# Interface edits in an antibody Fv designed against an XRE family regulator

The target is an XRE family transcriptional regulator from Bacillales, or one domain of it: MKNYNLIRARKNKGYTQVELSNILKCNKSTISNWENGVSSPTLRMAFALSAILESDINVLFQDYKVQEFQSMNTA

The starting binder is an antibody Fv: VH: EVQLVESGGGLVQPGGSLRLSCAASGFTFSSYAMSWVRQAPGKGLEWVSVILPGGDTDYADSVKGRFTISRHNSKNTLYLQMNSLRAEDTAVYYCARFISTGLVWGQGTTVTVSS VL: DIVMTQSPSFLSASVGDRVTITCRASQGIIPKAVAWYQQKPGKAPKLLIYAADKLQSGVPSRFSGSGSGTEFTLTISSLQPEDFATYYCQQLYSGEPFTFGQGTKLEIK

Structure prediction before any mutation:
């Protein structure tokens, strides 16, 4: 299921997927996968997206699971 | 009017446990990310924990493994279970709601960890 | 960890003065991932600025924020009696940990 709130927030800021991936220091495919619902950002990345896109954390991922706390905490 | 009212603070011995509560009103509690932030006497602010609407959580390293954040959405209540308390956990604990990229704060409840 | 260091730690000023408080991150943070808070004695912090430069609703326009990279500023253009308080910056980039500056106490000269 596409995350239309994330897609809309990125486009409202005028970023391409490539530009956003460069800011986050990740692959463009990671952004595409998050937007298309193929994968979920970590909680820390969700807050980073909220800050970069100047979008409400409560809206940006309201129907979307943030995953993999354990991976973030052990790194 | 948005309100966050913390309770459950008190005096506890090192190694002890407390559970803090935060009663929320004036907004749709289940839709908001929530956080605990603490302030030691005469010191600055320190983030403690966050919980998303979907239930995902994160913790500061200083409390990881000892503290557990949780929420009961139908009761509009945020919790912080604090175990294995240490003297350095002495602080005012604030319940906070995320609004956009910032925090809106409750009034705080005081936890004192002392022999 | 990202450490947020504020300067000055203490500032004495008069009503009507223009004041600037600086917050420096120990490493570059994602653009605009900074918030500013005001705290009066015995009270909870109040949000002033989010996303580095956006004014929170209900906050007087004499408050402004700016900055990018590792340096961020809060400016009060004309100090009012109710502005004497402690000010904190916070980064909102990394979930572990979200960090605050150590605070800047602003007092009457």
């Amino acid at each position: 299921m596409k995350n239309y709130n994330l897609i809309r927030a990125r486009k409202n800021k005028g970023y391409t997927q490539v530009e956003l991936s460069n800011i986050l220091k990740c692959n463009k495919s990671t952004i595409s996968n998050w937007e298309n619902g193929v994968s979920s950002p970590t909680l820390r990345m969700a807050f980073a997206l909220s800050a970069i896109l100047e979008s409400d954390i409560n809206v940006l991922f309201q129907d979307y699971k943030v995953q993999e706390f354990q991976s973030m905490n052990t790194a | 009017e948005v309100q966050l009212v913390e309770s459950g603070g008190g005096l506890v011995q090192p190694g002890g446990s407390l559970r803090l509560s935060c009663a929320a009103s004036g907004f749709t509690f289940s839709s908001y990310a929530m956080s605990w932030v603490r302030q030691a006497p005469g010191k600055g602010l320190e983030w403690v924990s966050v919980i998303l609407p979907g239930g995902d959580t994160d913790y500061a390293d200083s409390v990881k493994g000892r503290f557990t954040i949780s929420r009961h959405n139908s009761k509009n209540t945020l919790y912080l279970q604090m175990n294995s308390l240490r003297a350095e956990d002495t602080a005012v604990y604030y319940c906070a709601r995320f609004i956009s990229t910032g925090l809106v704060w409750g009034q705080g409840t005081t936890v004192t960890v002392s022999s | 960890d990202i450490v947020m260091t504020q300067s000055p730690s203490f500032l004495s000023a008069s009503v009507g003065d223009r004041v600037t408080i600086t917050c420096r991150a120990s490493q570059g943070i994602i653009p605009k991932a900074v918030a500013w808070y005001q705290q009066k004695p015995g009270k909870a912090p109040k949000l002033l600025i989010y996303a580095a430069d956006k004014l929170q609703s209900g906050v007087p326009s004499r408050f402004s924020g700016s900055g990018s990279g590792t340096e961020f500023t809060l400016t009060i253009s004309s100090l009012q009696p109710e502005d004497f308080a402690t000010y904190y910056c916070q980064q909102l980039y990394s979930g572990e940990p979200f960090t605050f500056g150590q605070g800047t106490k602003l007092e009457i000269k």

The binder's heavy chain covers a hydrophobic helical surface formed by target residues Leu43, Phe47 and Ile57, and hydrogen-bonds to Asp56 and Asn58. Its light chain meets Ala48 and Ile52 and forms salt bridges with Arg44 and Glu54. Heavy- and light-chain residues carry the prefixes H: and L:, target residues carry none, and numbering is sequential along each chain. All structures and effects on binding come from a model's predictions and interface scores, not from measurement.

(1) H:Thr57Val/H:Phe98Leu replaces a threonine grazing Leu43 and a CDR-H3 phenylalanine resting on Phe47 and Ile57. Predicted affinity is essentially unchanged, and the starting design is kept. H:Leu98 preserves both contacts and the backbone hydrogen bond to Asn58, suggesting that an aromatic ring is dispensable here.

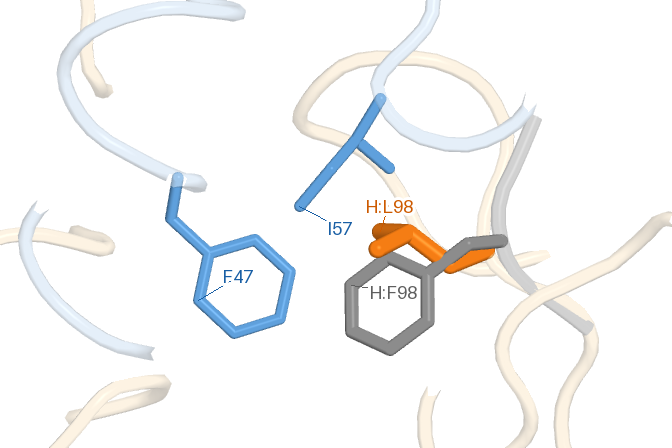
H:Phe98Leu beside Phe47 and Ile57, with the old side chain gray, the new one orange and target residues blue. The close-ups each come from a single predicted structure, whose polar contacts are dashed; a bond that most other predictions lack is treated as absent in the text.

(2) L:Ile30Phe/L:Gly95Glu alters a CDR-L1 isoleucine lying against Ala48 and Ile52 and a glycine near Arg44. The mutant scores below the starting design and is dropped. It cannot be placed reliably on the target, so contacts offer no explanation.

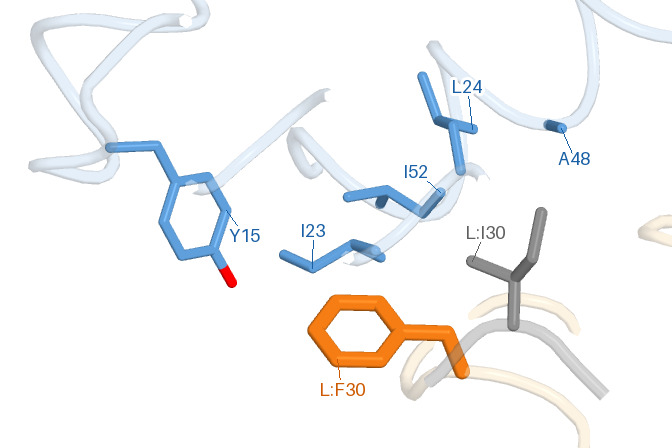
L:Ile30Phe with Ile23, Ala48 and Ile52.

(3) H:Tyr32Met/H:Leu52Phe changes a tyrosine touching Asn58 and the CDR-H2 leucine covering Leu43 and Phe47. The pair is predicted to impair binding and is not kept. The pose is uncertain, leaving crowding by the new ring as only a conjecture.

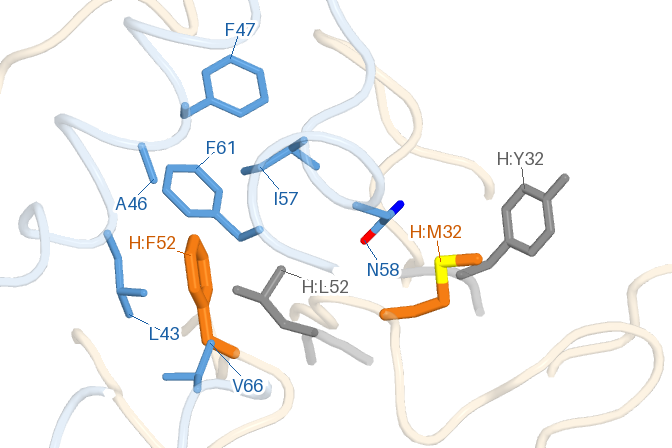
H:Tyr32Met/H:Leu52Phe with Leu43, Phe47 and Asn58.

(4) H:Leu52Trp/L:Lys32His replaces the same leucine and the CDR-L1 lysine paired with Glu54. Predicted affinity decreases sharply, and the starting design stands. No dependable pose emerges, although excess bulk and loss of the salt bridge could both contribute.

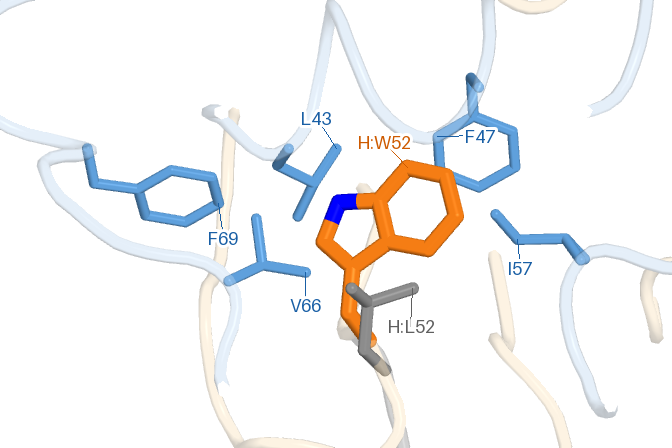
H:Leu52Trp with Leu43, Phe47 and Ile57.

(5) H:Phe98Glu/L:Gly95Asn revisits the phenylalanine on Phe47 and Ile57 and the glycine near Arg44. This mutant is far inferior by the score and is discarded. Its placement is unresolved, but burying a carboxylate against hydrophobic residues would plausibly be costly.

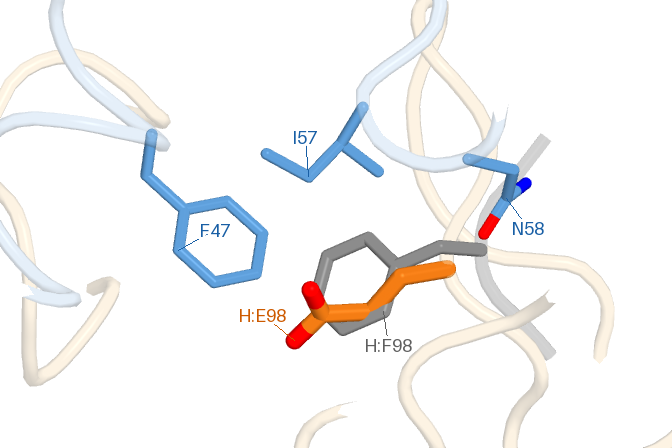
H:Phe98Glu with Phe47, Ile57 and Asn58.

(6) L:Lys32Tyr/L:Ala51Lys exchanges the lysine paired with Glu54 and a CDR-L2 alanine lacking stable target contact. Predicted affinity increases, making this the best design so far. In a shifted pose, L:Tyr32 lies across Ser50, Glu54 and Ser55 and hydrogen-bonds to the backbone of Ser55 and Asp56, while L:Tyr93 gains Ala51 and Ile52. Since L:Lys51 makes no lasting contact, the new tyrosine's ring and hydroxyl are the likelier cause.

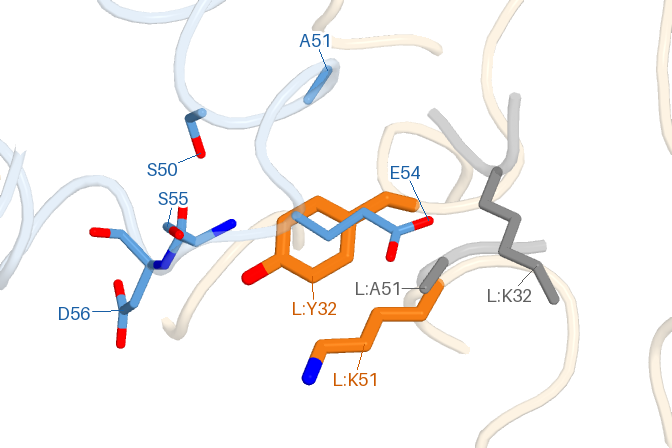
L:Lys32Tyr/L:Ala51Lys with Ser50, Glu54, Ser55 and Asp56.

(7) H:Ser100Gly/L:Tyr32Ile/L:Tyr93Leu/L:Glu96Trp changes both of those tyrosines, a serine skirting Asp56 to Asn58, and the glutamate paired with Arg44. The mutant is expected to be a much weaker binder and is set aside. L:Ile32 touches Ala51 and Glu54 without hydrogen bonding, L:Leu93 scarcely reaches Ala51, and L:Trp96 lies on Leu43, Arg44 and Phe47. The added packing apparently cannot repay the lost tyrosine contacts and salt bridge.

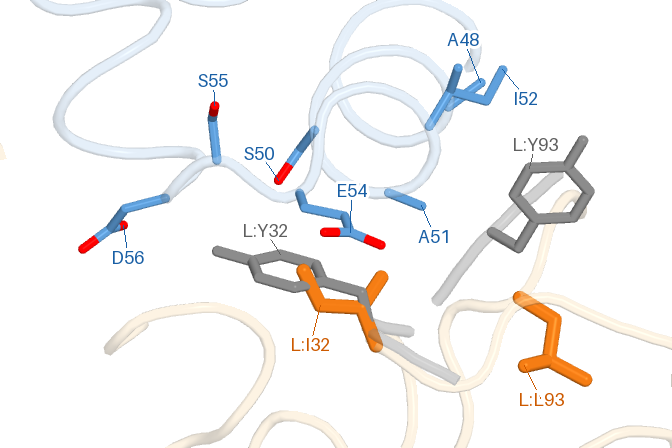
L:Tyr32Ile/L:Tyr93Leu with Ala51, Ile52, Glu54 and Asp56.

(8) H:Pro53Leu/L:Pro97Leu replaces a CDR-H2 proline without persistent contact and a CDR-L3 proline touching Phe47. The edits are predicted to improve binding, and both are carried forward. H:Leu53 meets Asn58 and Gln62, and main-chain hydrogen bonds join it to Val66 and H:Gly54 to Tyr64, whereas L:Leu97 only brushes Arg44. Removing the heavy-chain proline frees a backbone amide and may let the loop pair with the target's C-terminal segment.

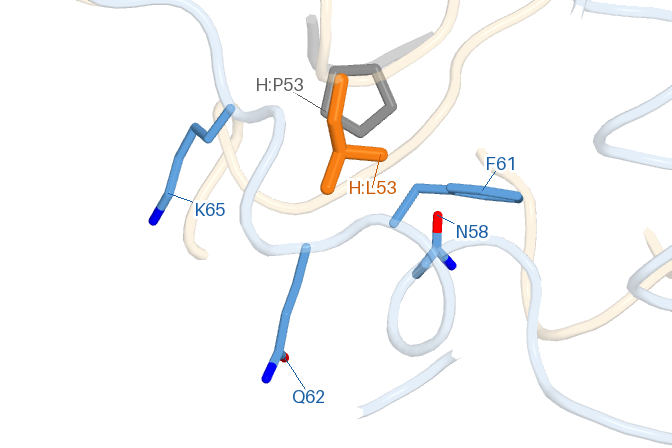
H:Pro53Leu with Asn58, Gln62 and Lys65.

(9) H:Leu53Pro/H:Ile99Leu/L:Tyr32Asn/L:Ala33Val alters the leucine bonded to Val66, the tyrosine bonded to Ser55 and Asp56, and residues grazing Asn58 and Ala51. It scores far below the best design so far and is rejected. The pose moves, pairing with Tyr64 and Val66 disappears, and L:Asn32 bonds to the backbone of Ala51, a residue L:Val33 also contacts. Disrupting the CDR-H2 and CDR-L1 anchors together probably explains the large drop.

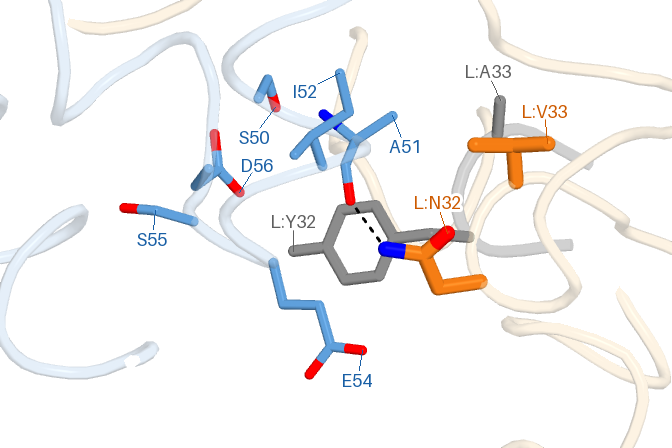
L:Tyr32Asn/L:Ala33Val with Ala51, Glu54, Ser55 and Asp56.

(10) H:Ser30Tyr/H:Leu52Ile/H:Asp56Gln/L:Leu97Val changes a serine on Lys65, the leucine on Leu43 and Phe47, an aspartate near Pro41 and Leu43, and the leucine near Arg44. Predicted affinity decreases, so none is retained. H:Tyr30 and H:Ile52 keep the old contacts, H:Gln56 bonds to the Pro41 and Leu43 backbone, and L:Val97 reaches Leu43 and Phe47. However, CDR-H2 loses Gln62, Tyr64 and Val66, which may outweigh these gains.

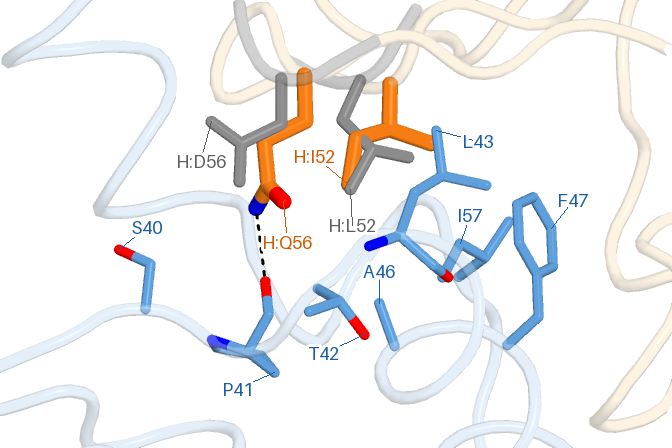
H:Leu52Ile/H:Asp56Gln with Pro41, Leu43 and Phe47.

(11) H:Tyr32Leu/L:Tyr93Phe replaces the CDR-H1 tyrosine against Asn58 and the CDR-L3 tyrosine against Ala51 and Ile52. The mutant is inferior by the score and is dropped. H:Leu32 still meets Asn58, but L:Phe93 contacts Phe47 instead, and the bond to Tyr64 is lost. The ring's departure from Ala51 and Ile52 is a possible cause.

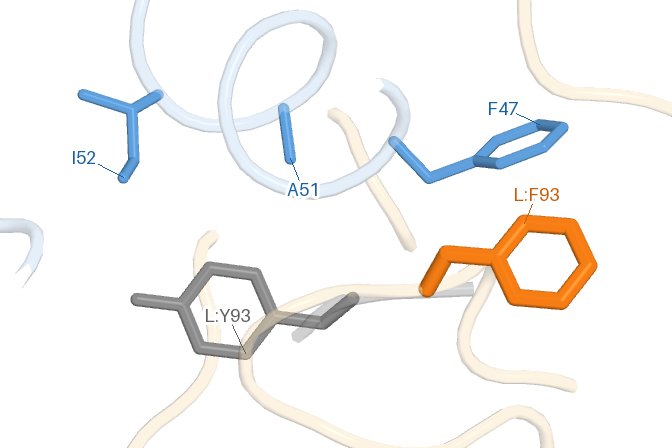
L:Tyr93Phe with Phe47, Ala51 and Ile52.

(12) H:Thr57Val/H:Tyr59Thr/H:Thr101Lys/L:Phe98Ile alters residues lightly touching Leu43, Arg44 and Ser50, respectively, and a phenylalanine seated on Phe47. A weaker binder is expected, and the best design so far is unchanged. H:Val57 and H:Lys101 make only marginal contacts, H:Thr59 and L:Ile98 make no stable ones, and the Tyr64 bond is again absent. Reduced coverage of Phe47 may account for the decline.

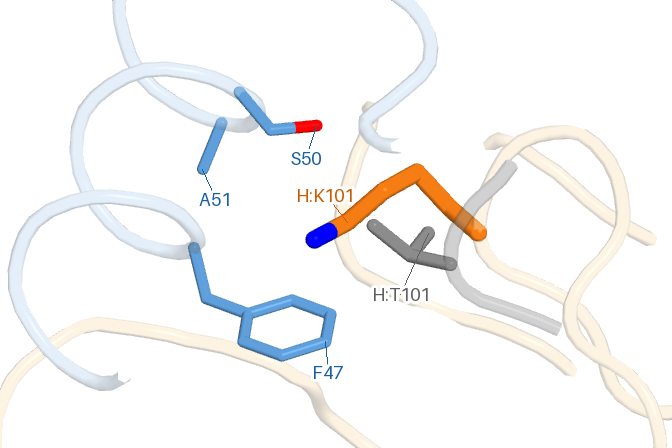
H:Thr101Lys with Phe47, Ser50 and Ala51.

(13) H:Phe98Leu/H:Ile99Lys/L:Lys51Ala/L:Tyr93Trp changes the heavy-chain phenylalanine on Phe47, an isoleucine near Asn58, a lysine without stable contact, and the tyrosine on Ala51 and Ile52. Superior by the score, it becomes the best design so far. H:Leu98 and L:Trp93 keep their predecessors' partners, H:Lys99 lies against Asp56, H:Leu52 reaches Ile57, and H:Ser100 hydrogen-bonds to Ser50 and the Ile57 backbone. Better seating of CDR-H3, with positive charge near Asp56, may help, though no edit is isolated. The Tyr64 bond is among the contacts lost, so it appears dispensable.

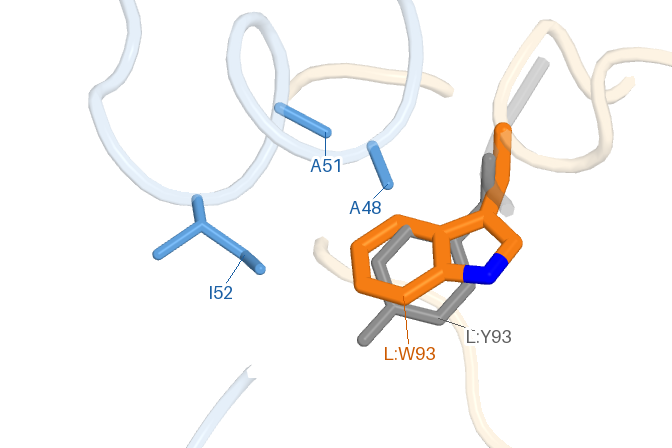
L:Tyr93Trp with Ala48, Ala51 and Ile52.

(14) H:Ala33Val/H:Leu98Trp enlarges residues whose backbones bond to Asn58, the leucine also touching Phe47. The edits are predicted to impair binding severely and are not adopted. Those contacts persist and H:Val33 reaches Ile57, but the pose shifts, parting H:Ser30 from Lys65, H:Leu52 from Ile57 and H:Lys99 from Asp56. Extra bulk at the center probably displaces the surrounding loops.

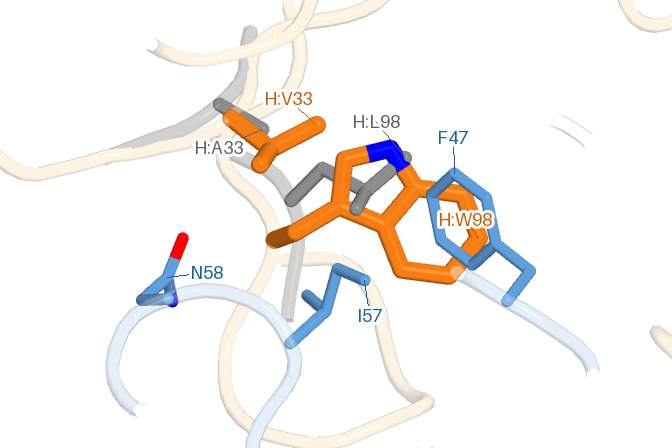
H:Ala33Val/H:Leu98Trp with Phe47, Ile57 and Asn58.

(15) H:Leu98Val/H:Ser100Leu/L:Tyr32Asn/L:Phe98Tyr replaces the leucine and phenylalanine on Phe47, the serine bonded to Ser50 and Ile57, and the tyrosine bonded to Asp56. Predicted affinity decreases greatly, and the mutant is discarded. H:Val98 retains Phe47, but L:Tyr98 hardly reaches it. H:Leu100 lies along Glu54 to Asp56, L:Asn32 bonds to Ala51 and Glu54, and H:Lys99 loses Asp56. The new contacts seem poor substitutes for the serine and tyrosine hydrogen bonds.

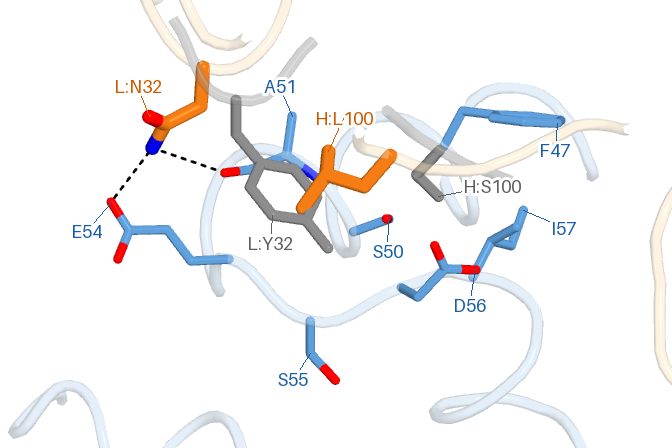
H:Ser100Leu/L:Tyr32Asn with Ser50, Ala51, Glu54 and Asp56.

The best design overall is mutant 13, which scores far above the start and has a confidently predicted interface. It carries H:Pro53Leu/H:Phe98Leu/H:Ile99Lys/L:Lys32Tyr/L:Tyr93Trp/L:Pro97Leu.

Its sequence is: VH: EVQLVESGGGLVQPGGSLRLSCAASGFTFSSYAMSWVRQAPGKGLEWVSVILLGGDTDYADSVKGRFTISRHNSKNTLYLQMNSLRAEDTAVYYCARLKSTGLVWGQGTTVTVSS VL: DIVMTQSPSFLSASVGDRVTITCRASQGIIPYAVAWYQQKPGKAPKLLIYAADKLQSGVPSRFSGSGSGTEFTLTISSLQPEDFATYYCQQLWSGELFTFGQGTKLEIK

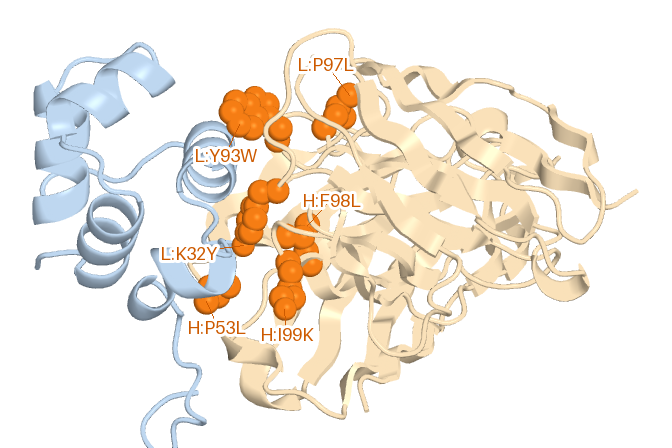
The final complex, with the target pale blue, the binder pale orange and side chains that differ from the start as orange spheres.

Against this target, the predictions favor moderately sized hydrophobic side chains over Leu43, Phe47 and Ile57: leucine at H:52, leucine or phenylalanine at H:98, and phenylalanine at L:98, with a small H:Ala33 beside Asn58. Around this core they favor L:Tyr32 and H:Ser100 hydrogen-bonding to the stretch from Ser50 to Ile57, tryptophan or tyrosine at L:93 over Ala51 and Ile52, and complementary charges in L:Glu96 at Arg44 and H:Lys99 at Asp56. Leucine rather than proline at H:53 appears to allow backbone pairing with Val66. Because every mutant combines edits, these individual preferences remain inferences. With that caution, the predictions argue against aromatic residues at H:52, against tryptophan, glutamate or valine at H:98, and against giving up the hydrogen bonds of L:Tyr32 and H:Ser100 for packing alone.